A methionine on a helix of the target sits amid the site, with binder side chains gathered around it. The target is a BTB domain-containing protein from Pseudocercospora, possibly just one domain of it, and the binder is an 83-residue, three-helix minibinder.

Target: MERYDIVDEGDIILQVQDSIELRVYSQVLRLNSSVFRAMLGKDWAEGKALIGANAGTPFCLELPDDDPEAMKLLCLVLHNRDYLSALPSPSAFLKYAEVVDKYNCAMAATLFSNVCLQHFQNMGPARIDLRGYAQILLATIRLDTASRFAFFAHVLMFHWNISDLLNARCEE

Starting binder: MKEEKRKEKFNAFQYRYAEKLSKIYEKFEEFEFEESEDEFIDDLLEAIINVRSEAKEMMENAEDEEEFEEFWEESKEEVMENF

Predicted starting complex, target first:
């Protein structure tokens, strides 16, 4: 299990599946996510464990169902750390969009999501294949961005011929 | 008369295009975790294929290809702005 100190003095460790541990600030999670705000509030198993937590004795929270790389990226974005060094692929972006949506972080993720979507738009169908466009299109729904949805749906609908669309669907 | 029928076909296309895209958007907005990602994407592609088939049918029935192309572009812009 690998451990990533997103921040050195974080008071909470997110254990994402049995894959990675992410040391972060609980306050950053609560400020940017209504879901984490509820999970980490005083109604959370008496809330007392988090009150006593600090960098020396951090609170460990298990997230057994979340994608590890998507959660890592979300934590980097929320803590304004090294998230621009490599933009995600369409597949990774979809998984990221799913955790942004699950934790209700769309507002905090707005700028990074727009950077990724503009990058995909600039790459175009010469660089992004049909299923990549489908993944991006689904991600725009998760991120509640109707204008980006419409743009990528238009490209998907009119760029590829009908046989390509049918083969992408029916092959599996 | 011709113009009236052409406007009727154009309006029907706008309605179907907007309706299909809205249904896709609404269906997938609700976080339906009952299907795998591949099945989810396959359903999305099927919906897109259906919308494209309707657009192609409308274009093949157009009497003035240049005028229909203009309405087609306006329709796409208008539909996208209403999402």
């Amino acid at each position: 299990m690998e451990r990533y100190d997103i921040v050195d003095e974080g008071d909470i460790i997110l254990q994402v599946q049995d894959s990675i541990e992410l040391r972060v600030y609980s306050q950053v999670l609560r400020l940017n996510s209504s879901v984490f705000r509820a999970m980490l509030g005083k109604d959370w198993a008496e809330g007392k464990a988090l009150i006593g937590a600090n960098a020396g004795t951090p609170f460990c929270l298990e997230l057994p169902d979340d994608d590890p790389e998507a959660m890592k990226l979300l934590c980097l974005v929320l803590h304004n750390r090294d998230y621009l060094s490599a933009l995600p692929s369409p597949s990774a972006f979809l998984k990221y969009a799913e955790v942004v949506d699950k934790y209700n972080c769309a507002m905090a993720a707005t700028l990074f999501s727009n950077v990724c979507l503009q990058h995909f738009q600039n790459m175009g169908p010469a660089r992004i294949d049909l299923r990549g466009y489908a993944q991006i299109l689904l991600a725009t729904i998760r991120l509640d961005t109707a204008s980006r949805f419409a743009f990528f749906a238009h490209v998907l609908m009119f760029h590829w011929n009908i046989s390509d669309l049918l083969n992408a669907r029916c092959e599996e | 008369m011709k113009e009236e029928k052409r406007k009727e076909k154009f309006n029907a296309f706008q309605y179907r295009y907007a309706e299909k895209l809205s249904k896709i958007y609404e269906k997938f907005e609700e976080f339906e975790f009952e299907e795998s990602e591949d099945e989810f994407i396959d359903d999305l592609l099927e919906a897109i294929i259906n919308v494209r088939s309707e657009a192609k049918e409308m274009m093949e029935n157009a009497e003035d290809e240049e005028e229909f192309e203009e309405f087609w572009e306006e329709s796409k812009e208008e539909v996208m702005e209403n999402f």

That methionine is M157. Every structure and outcome here is a model's plausible guess, not a measurement. Each round mutates the baseline, the best design so far. Mutated positions belong to the binder, and the residues they contact belong to the target.

## Round 1

Q: Would we regret ordering E29M, E46H and F83Y?

A: Not really; predicted binding is about unchanged. M29 packs against I141, removing a negative charge beside D144. H46 adds a hydrogen bond to R169, and the terminal Y83 reaches A150. However, the binder's I49 loses I162. We keep the starting design.

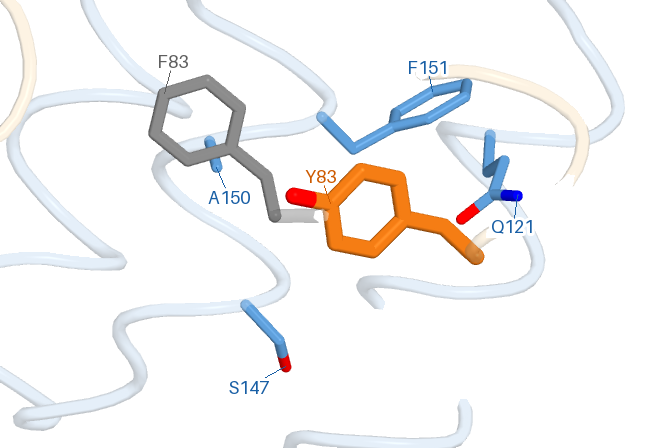
F83Y near target Q121, A150 and F151, with the old side chain gray, the new one orange and target residues blue. The close-ups each come from a single predicted structure, whose polar contacts are dashed; the text goes by what most predictions agree on, which may be fewer bonds.

## Round 2

Q: Should Y17R, I24F and I41V raise or lower binding?

A: Lower it, most likely; the model cannot place this variant reliably. In the baseline, Y17 rests on M157, I24 grazes F149, and I41 lies against R131 and A134. Putting a charge against methionine may hurt, though the size changes could too.

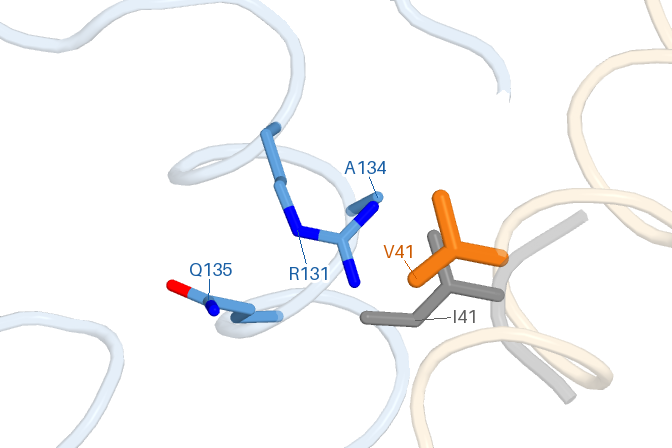
I41V beside target R131, A134 and Q135.

## Round 3

Q: Do F28Y, R52L and K76V enhance affinity, reduce it or leave it alone?

A: They are predicted to reduce it, and the binding geometry becomes uncertain. F28 ordinarily packs on L138 and I141, and K76 on H154 and F158. R52 hydrogen-bonds to the backbone of M157 and W160, which a leucine side chain cannot do.

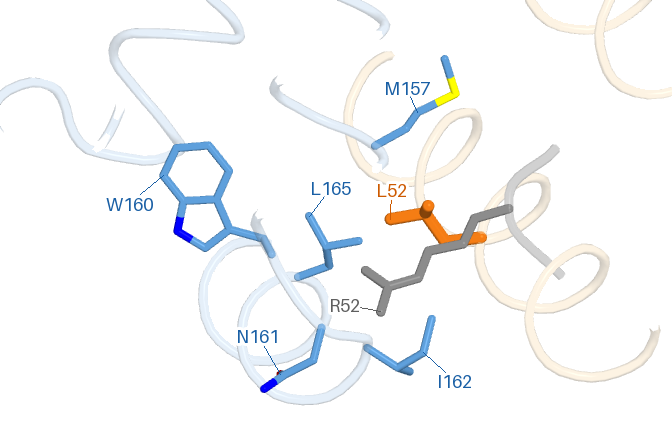
R52L beside target M157, W160 and N161.

## Round 4

Q: Would L21Q, L44H and I48K be a regrettable order?

A: Probably; predicted binding worsens, with no trustworthy placement. The original residues cover nonpolar surface: L21 on F149, L44 on A134 and L137, I48 on L156 and M157. Burying polar groups there presumably costs hydration with little in return.

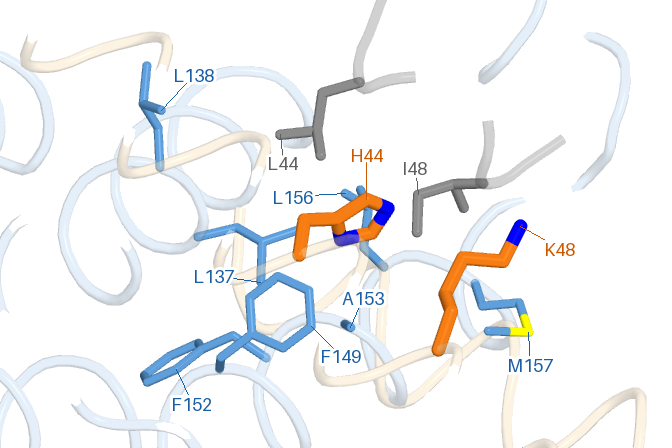
I48K and L44H, overlaid on the baseline pose, near target L137, L156 and M157.

## Round 5

Q: Which way should F40V, D42W and L44Q move binding?

A: Down, most likely, and the model settles on no clear arrangement. Valine may fall short of L138, which F40 covers. Tryptophan cannot keep D42's salt bridge to R131, and glutamine again makes position 44 polar.

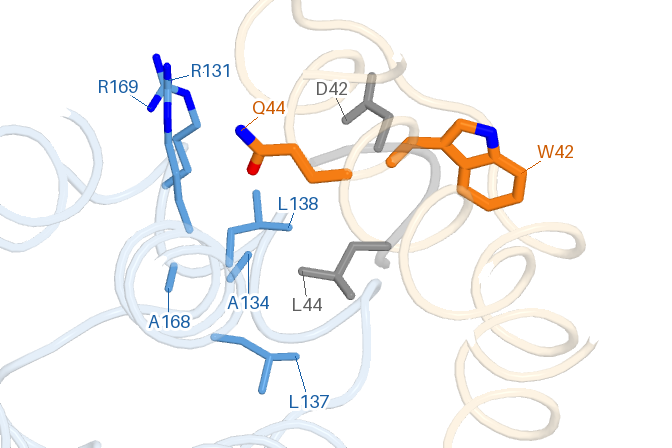
D42W and L44Q near target R131, L137 and R169.

## Round 6

Q: How would you categorise E29I, L45V and R52N?

A: As affinity-reducing, by prediction, with the docking in doubt. E29I removes the like charge near D144. But valine may underfill L45's place among L130, L156, A168 and R169, and asparagine probably lacks R52's reach to the target backbone.

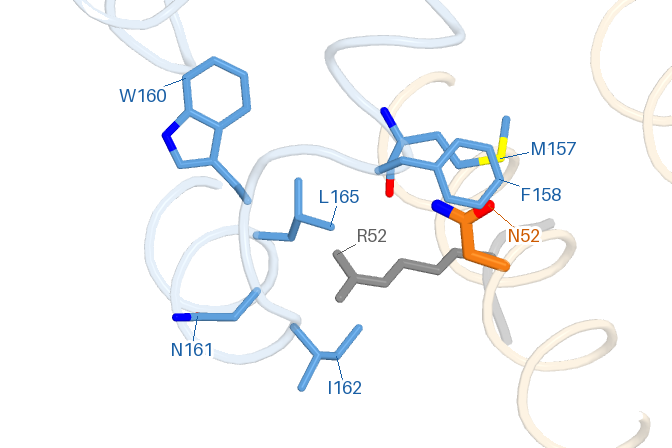
R52N, overlaid on the baseline pose, near target M157 and W160.

## Round 7

Q: Would we be sorry to order E37W, D38L and R52L?

A: Probably; binding is predicted to weaken, and no dependable complex emerges. Tryptophan adds bulk where E37 meets L94, while the leucines cannot supply D38's salt bridge to R131 or R52's hydrogen bonds. We still have the starting design as baseline.

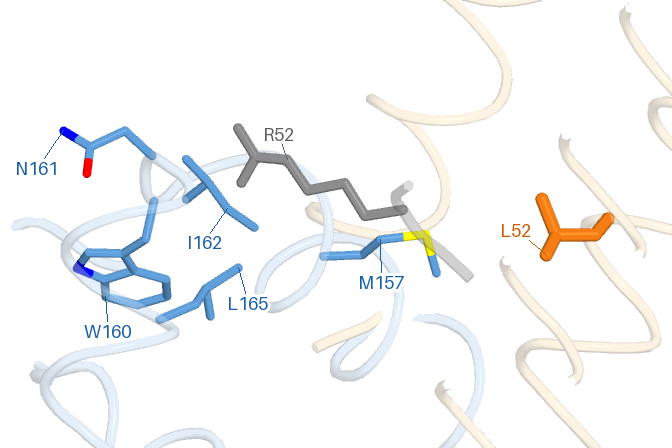
R52L, overlaid on the baseline pose, near target M157, W160 and L165.

## Round 8

Q: Would you expect Y17F, I24V and F40L to raise or lower binding?

A: Raise it, most likely, and by a lot. Without its hydroxyl, F17 packs on F158 as well as M157. V24 still only brushes F149, and L40 retains L138. Nearby, L21 gains M157, I41 gains L138 and L45 gains A134, suggesting that trimmer nonpolar side chains let the helices seat better. No single mutation can claim the credit; all three enter the baseline.

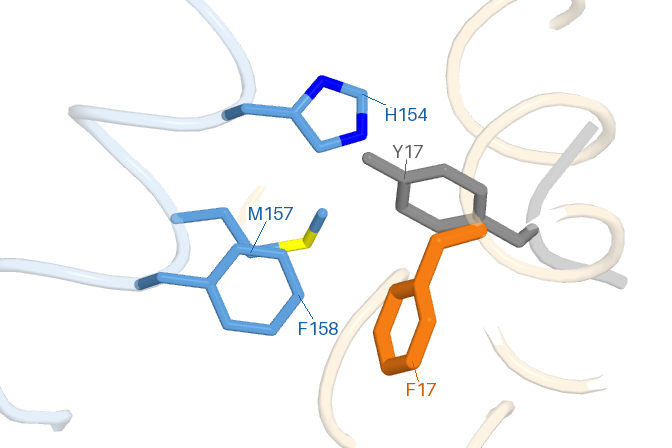
Y17F beside target H154, M157 and F158.

## Round 9

Q: Are L21M, Y25F and S75V affinity-enhancing, reducing or neutral?

A: Strongly reducing, the model predicts. M21 trades A153 and M157 for F149. F25 stays on I141 and F149 but gives up the hydrogen bond to D144, while V75, like serine, touches F158. The binder's V79 and M80 also lose V155 and H159, respectively. We cannot yet apportion blame.

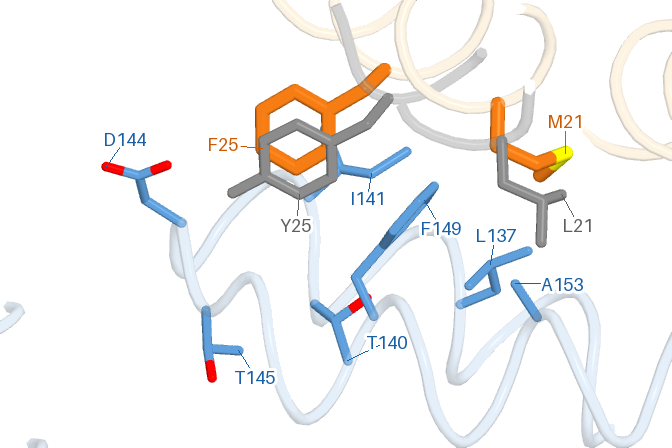
Y25F and L21M near target I141, D144, F149 and A153.

## Round 10

Q: Would ordering F28V, R52E and V79T be cause for regret?

A: Probably; predicted binding is far worse. E52 keeps I162 but loses arginine's hydrogen bonds to the M157 and W160 backbone, plausibly because a carboxylate cannot donate to carbonyls. V28 retains I141 but drops its backbone bond to R142. T79 keeps valine's partners, H154, V155 and F158, with a more polar surface.

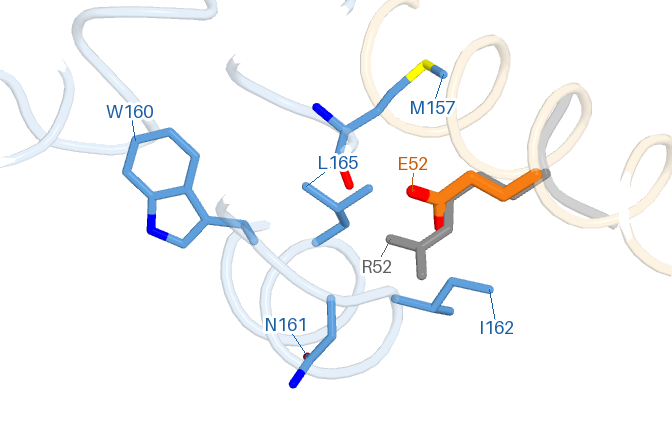
R52E beside target M157, W160 and I162.

## Round 11

Q: Should binding rise or fall with E29L, L44A and L45P?

A: Fall sharply, most likely; the model finds no convincing fit. Although E29L removes the charge beside D144, alanine shrinks the side chain covering A134, L137 and L138. Proline at 45 probably distorts helix 2 where it meets L130, A168 and R169.

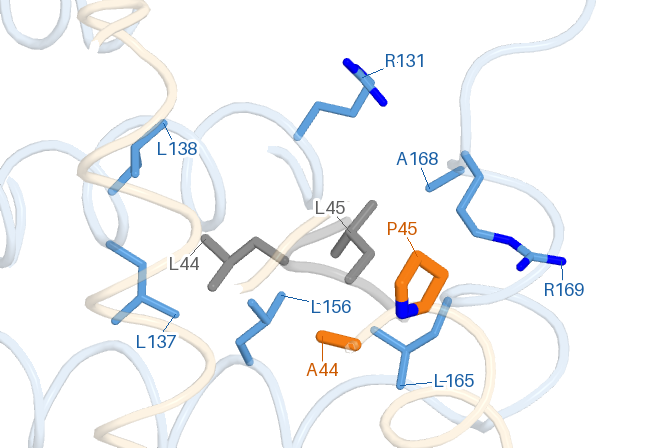
L45P and L44A, overlaid on the baseline pose, near target L137, L138 and R169.

## Round 12

Q: Which affinity category fits Y25F, E29K and K76R?

A: Enhancing, according to the prediction. K29 replaces a like charge with a salt bridge to D144 and also packs on I141. F25 loses its hydrogen bond but lies along I141, D144, T145, A146 and F149. R76 rests on F158, which lysine only skimmed. Perhaps lysine takes over as D144's partner, making the tyrosine hydroxyl dispensable. We carry all three forward.

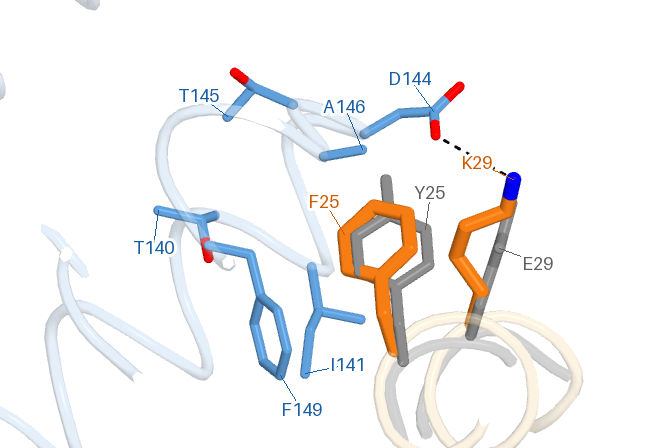
Y25F and E29K near target I141, D144 and F149.

## Round 13

Q: Is the combination L21M, R52E and S75V one we would regret?

A: Probably; modelled binding drops steeply. E52 still touches M157 but again forfeits the backbone hydrogen bonds. M21 exchanges H154 for F149, and V75 stays on F158. All three have appeared in earlier setbacks, so each remains suspect.

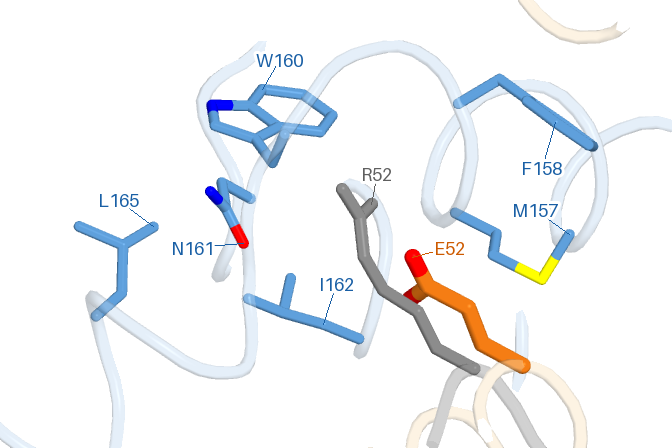
R52E near target M157, W160 and N161.

## Round 14

Q: Do you expect more or less binding from F33Y, R76H and V79R?

A: Much less, most likely. H76 and R79 both hydrogen-bond to H154, but both leave F158, and R79 also abandons V155. In the binder's loop, Y33 loosens phenylalanine's contact with R142. The new polar bonds apparently cannot repay the lost packing.

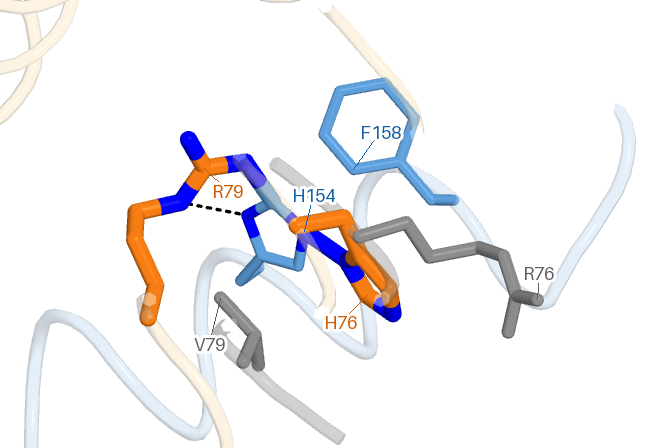
R76H and V79R near target H154 and F158.

## Round 15

Q: How do V51F, V79I and F83Y classify for affinity?

A: As strongly reducing, in the model. F51 stays on M157, and I79 keeps valine's partners. Y83 loses V155 but hydrogen-bonds to the Q121 backbone. Elsewhere, L44 loses A134, I49 loses I162 and N82 loses F151. Crowding is possible, but these contacts do not explain so large a drop.

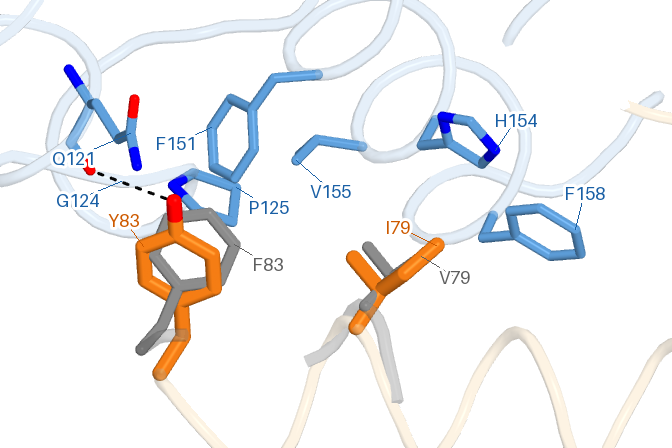
F83Y and V79I near target Q121, F151, V155 and F158.

## Round 16

Q: Would we regret an order for L21Q, I48R and R76N?

A: Probably; predicted binding is much poorer. Q21 trades H154 for M157, R48 adds a hydrogen bond to the M157 backbone, and N76 adds one to H154. Yet the binder shifts, with D42 leaving C170 and L44 leaving L138. As in round 4, polar residues at 21 and 48 seem ill suited to this greasy surface.

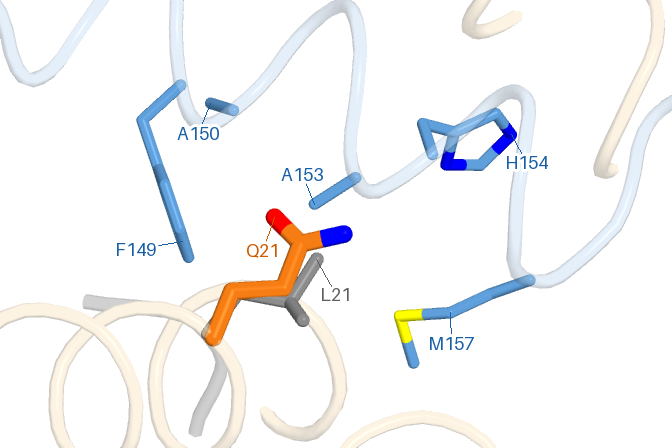
L21Q beside target A153, H154 and M157.

## What the target wants

The best design comes from round 12 and carries Y17F, I24V, Y25F, E29K, F40L and K76R. Its interface is confidently modelled, and its predicted binding is far better than the start's.

Final binder: MKEEKRKEKFNAFQYRFAEKLSKVFEKFKEFEFEESEDELIDDLLEAIINVRSEAKEMMENAEDEEEFEEFWEESREEVMENF

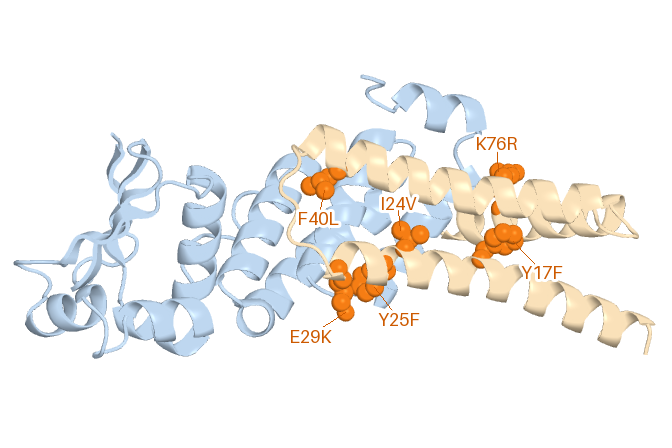
The final complex, with the target pale blue, the binder pale orange and side chains that differ from the start as orange spheres.

Because mutations come in groups, the preferences at individual positions are inferences. The predictions favor a broad, closely fitted nonpolar face. Binder F17, I48, V51 and W72 surround M157, while L21 meets A153 and H154. Aromatic F25 and F28 cover I141, with a small V24 against F149. Aliphatic L40, I41, L44, L45 and I49 line the surface from L130 and L138 across to L166. V79 and F83 cover V155, and R76 lies on F158.

They also favor well-placed charges: arginine at 52 for the M157 and W160 backbone, lysine at 29 for D144, and acids at 38 and 46 for R131 and R169. They argue against replacing R52, making 21, 44, 48 or 79 polar, putting proline in helix 2, or trading nonpolar packing for extra hydrogen bonds.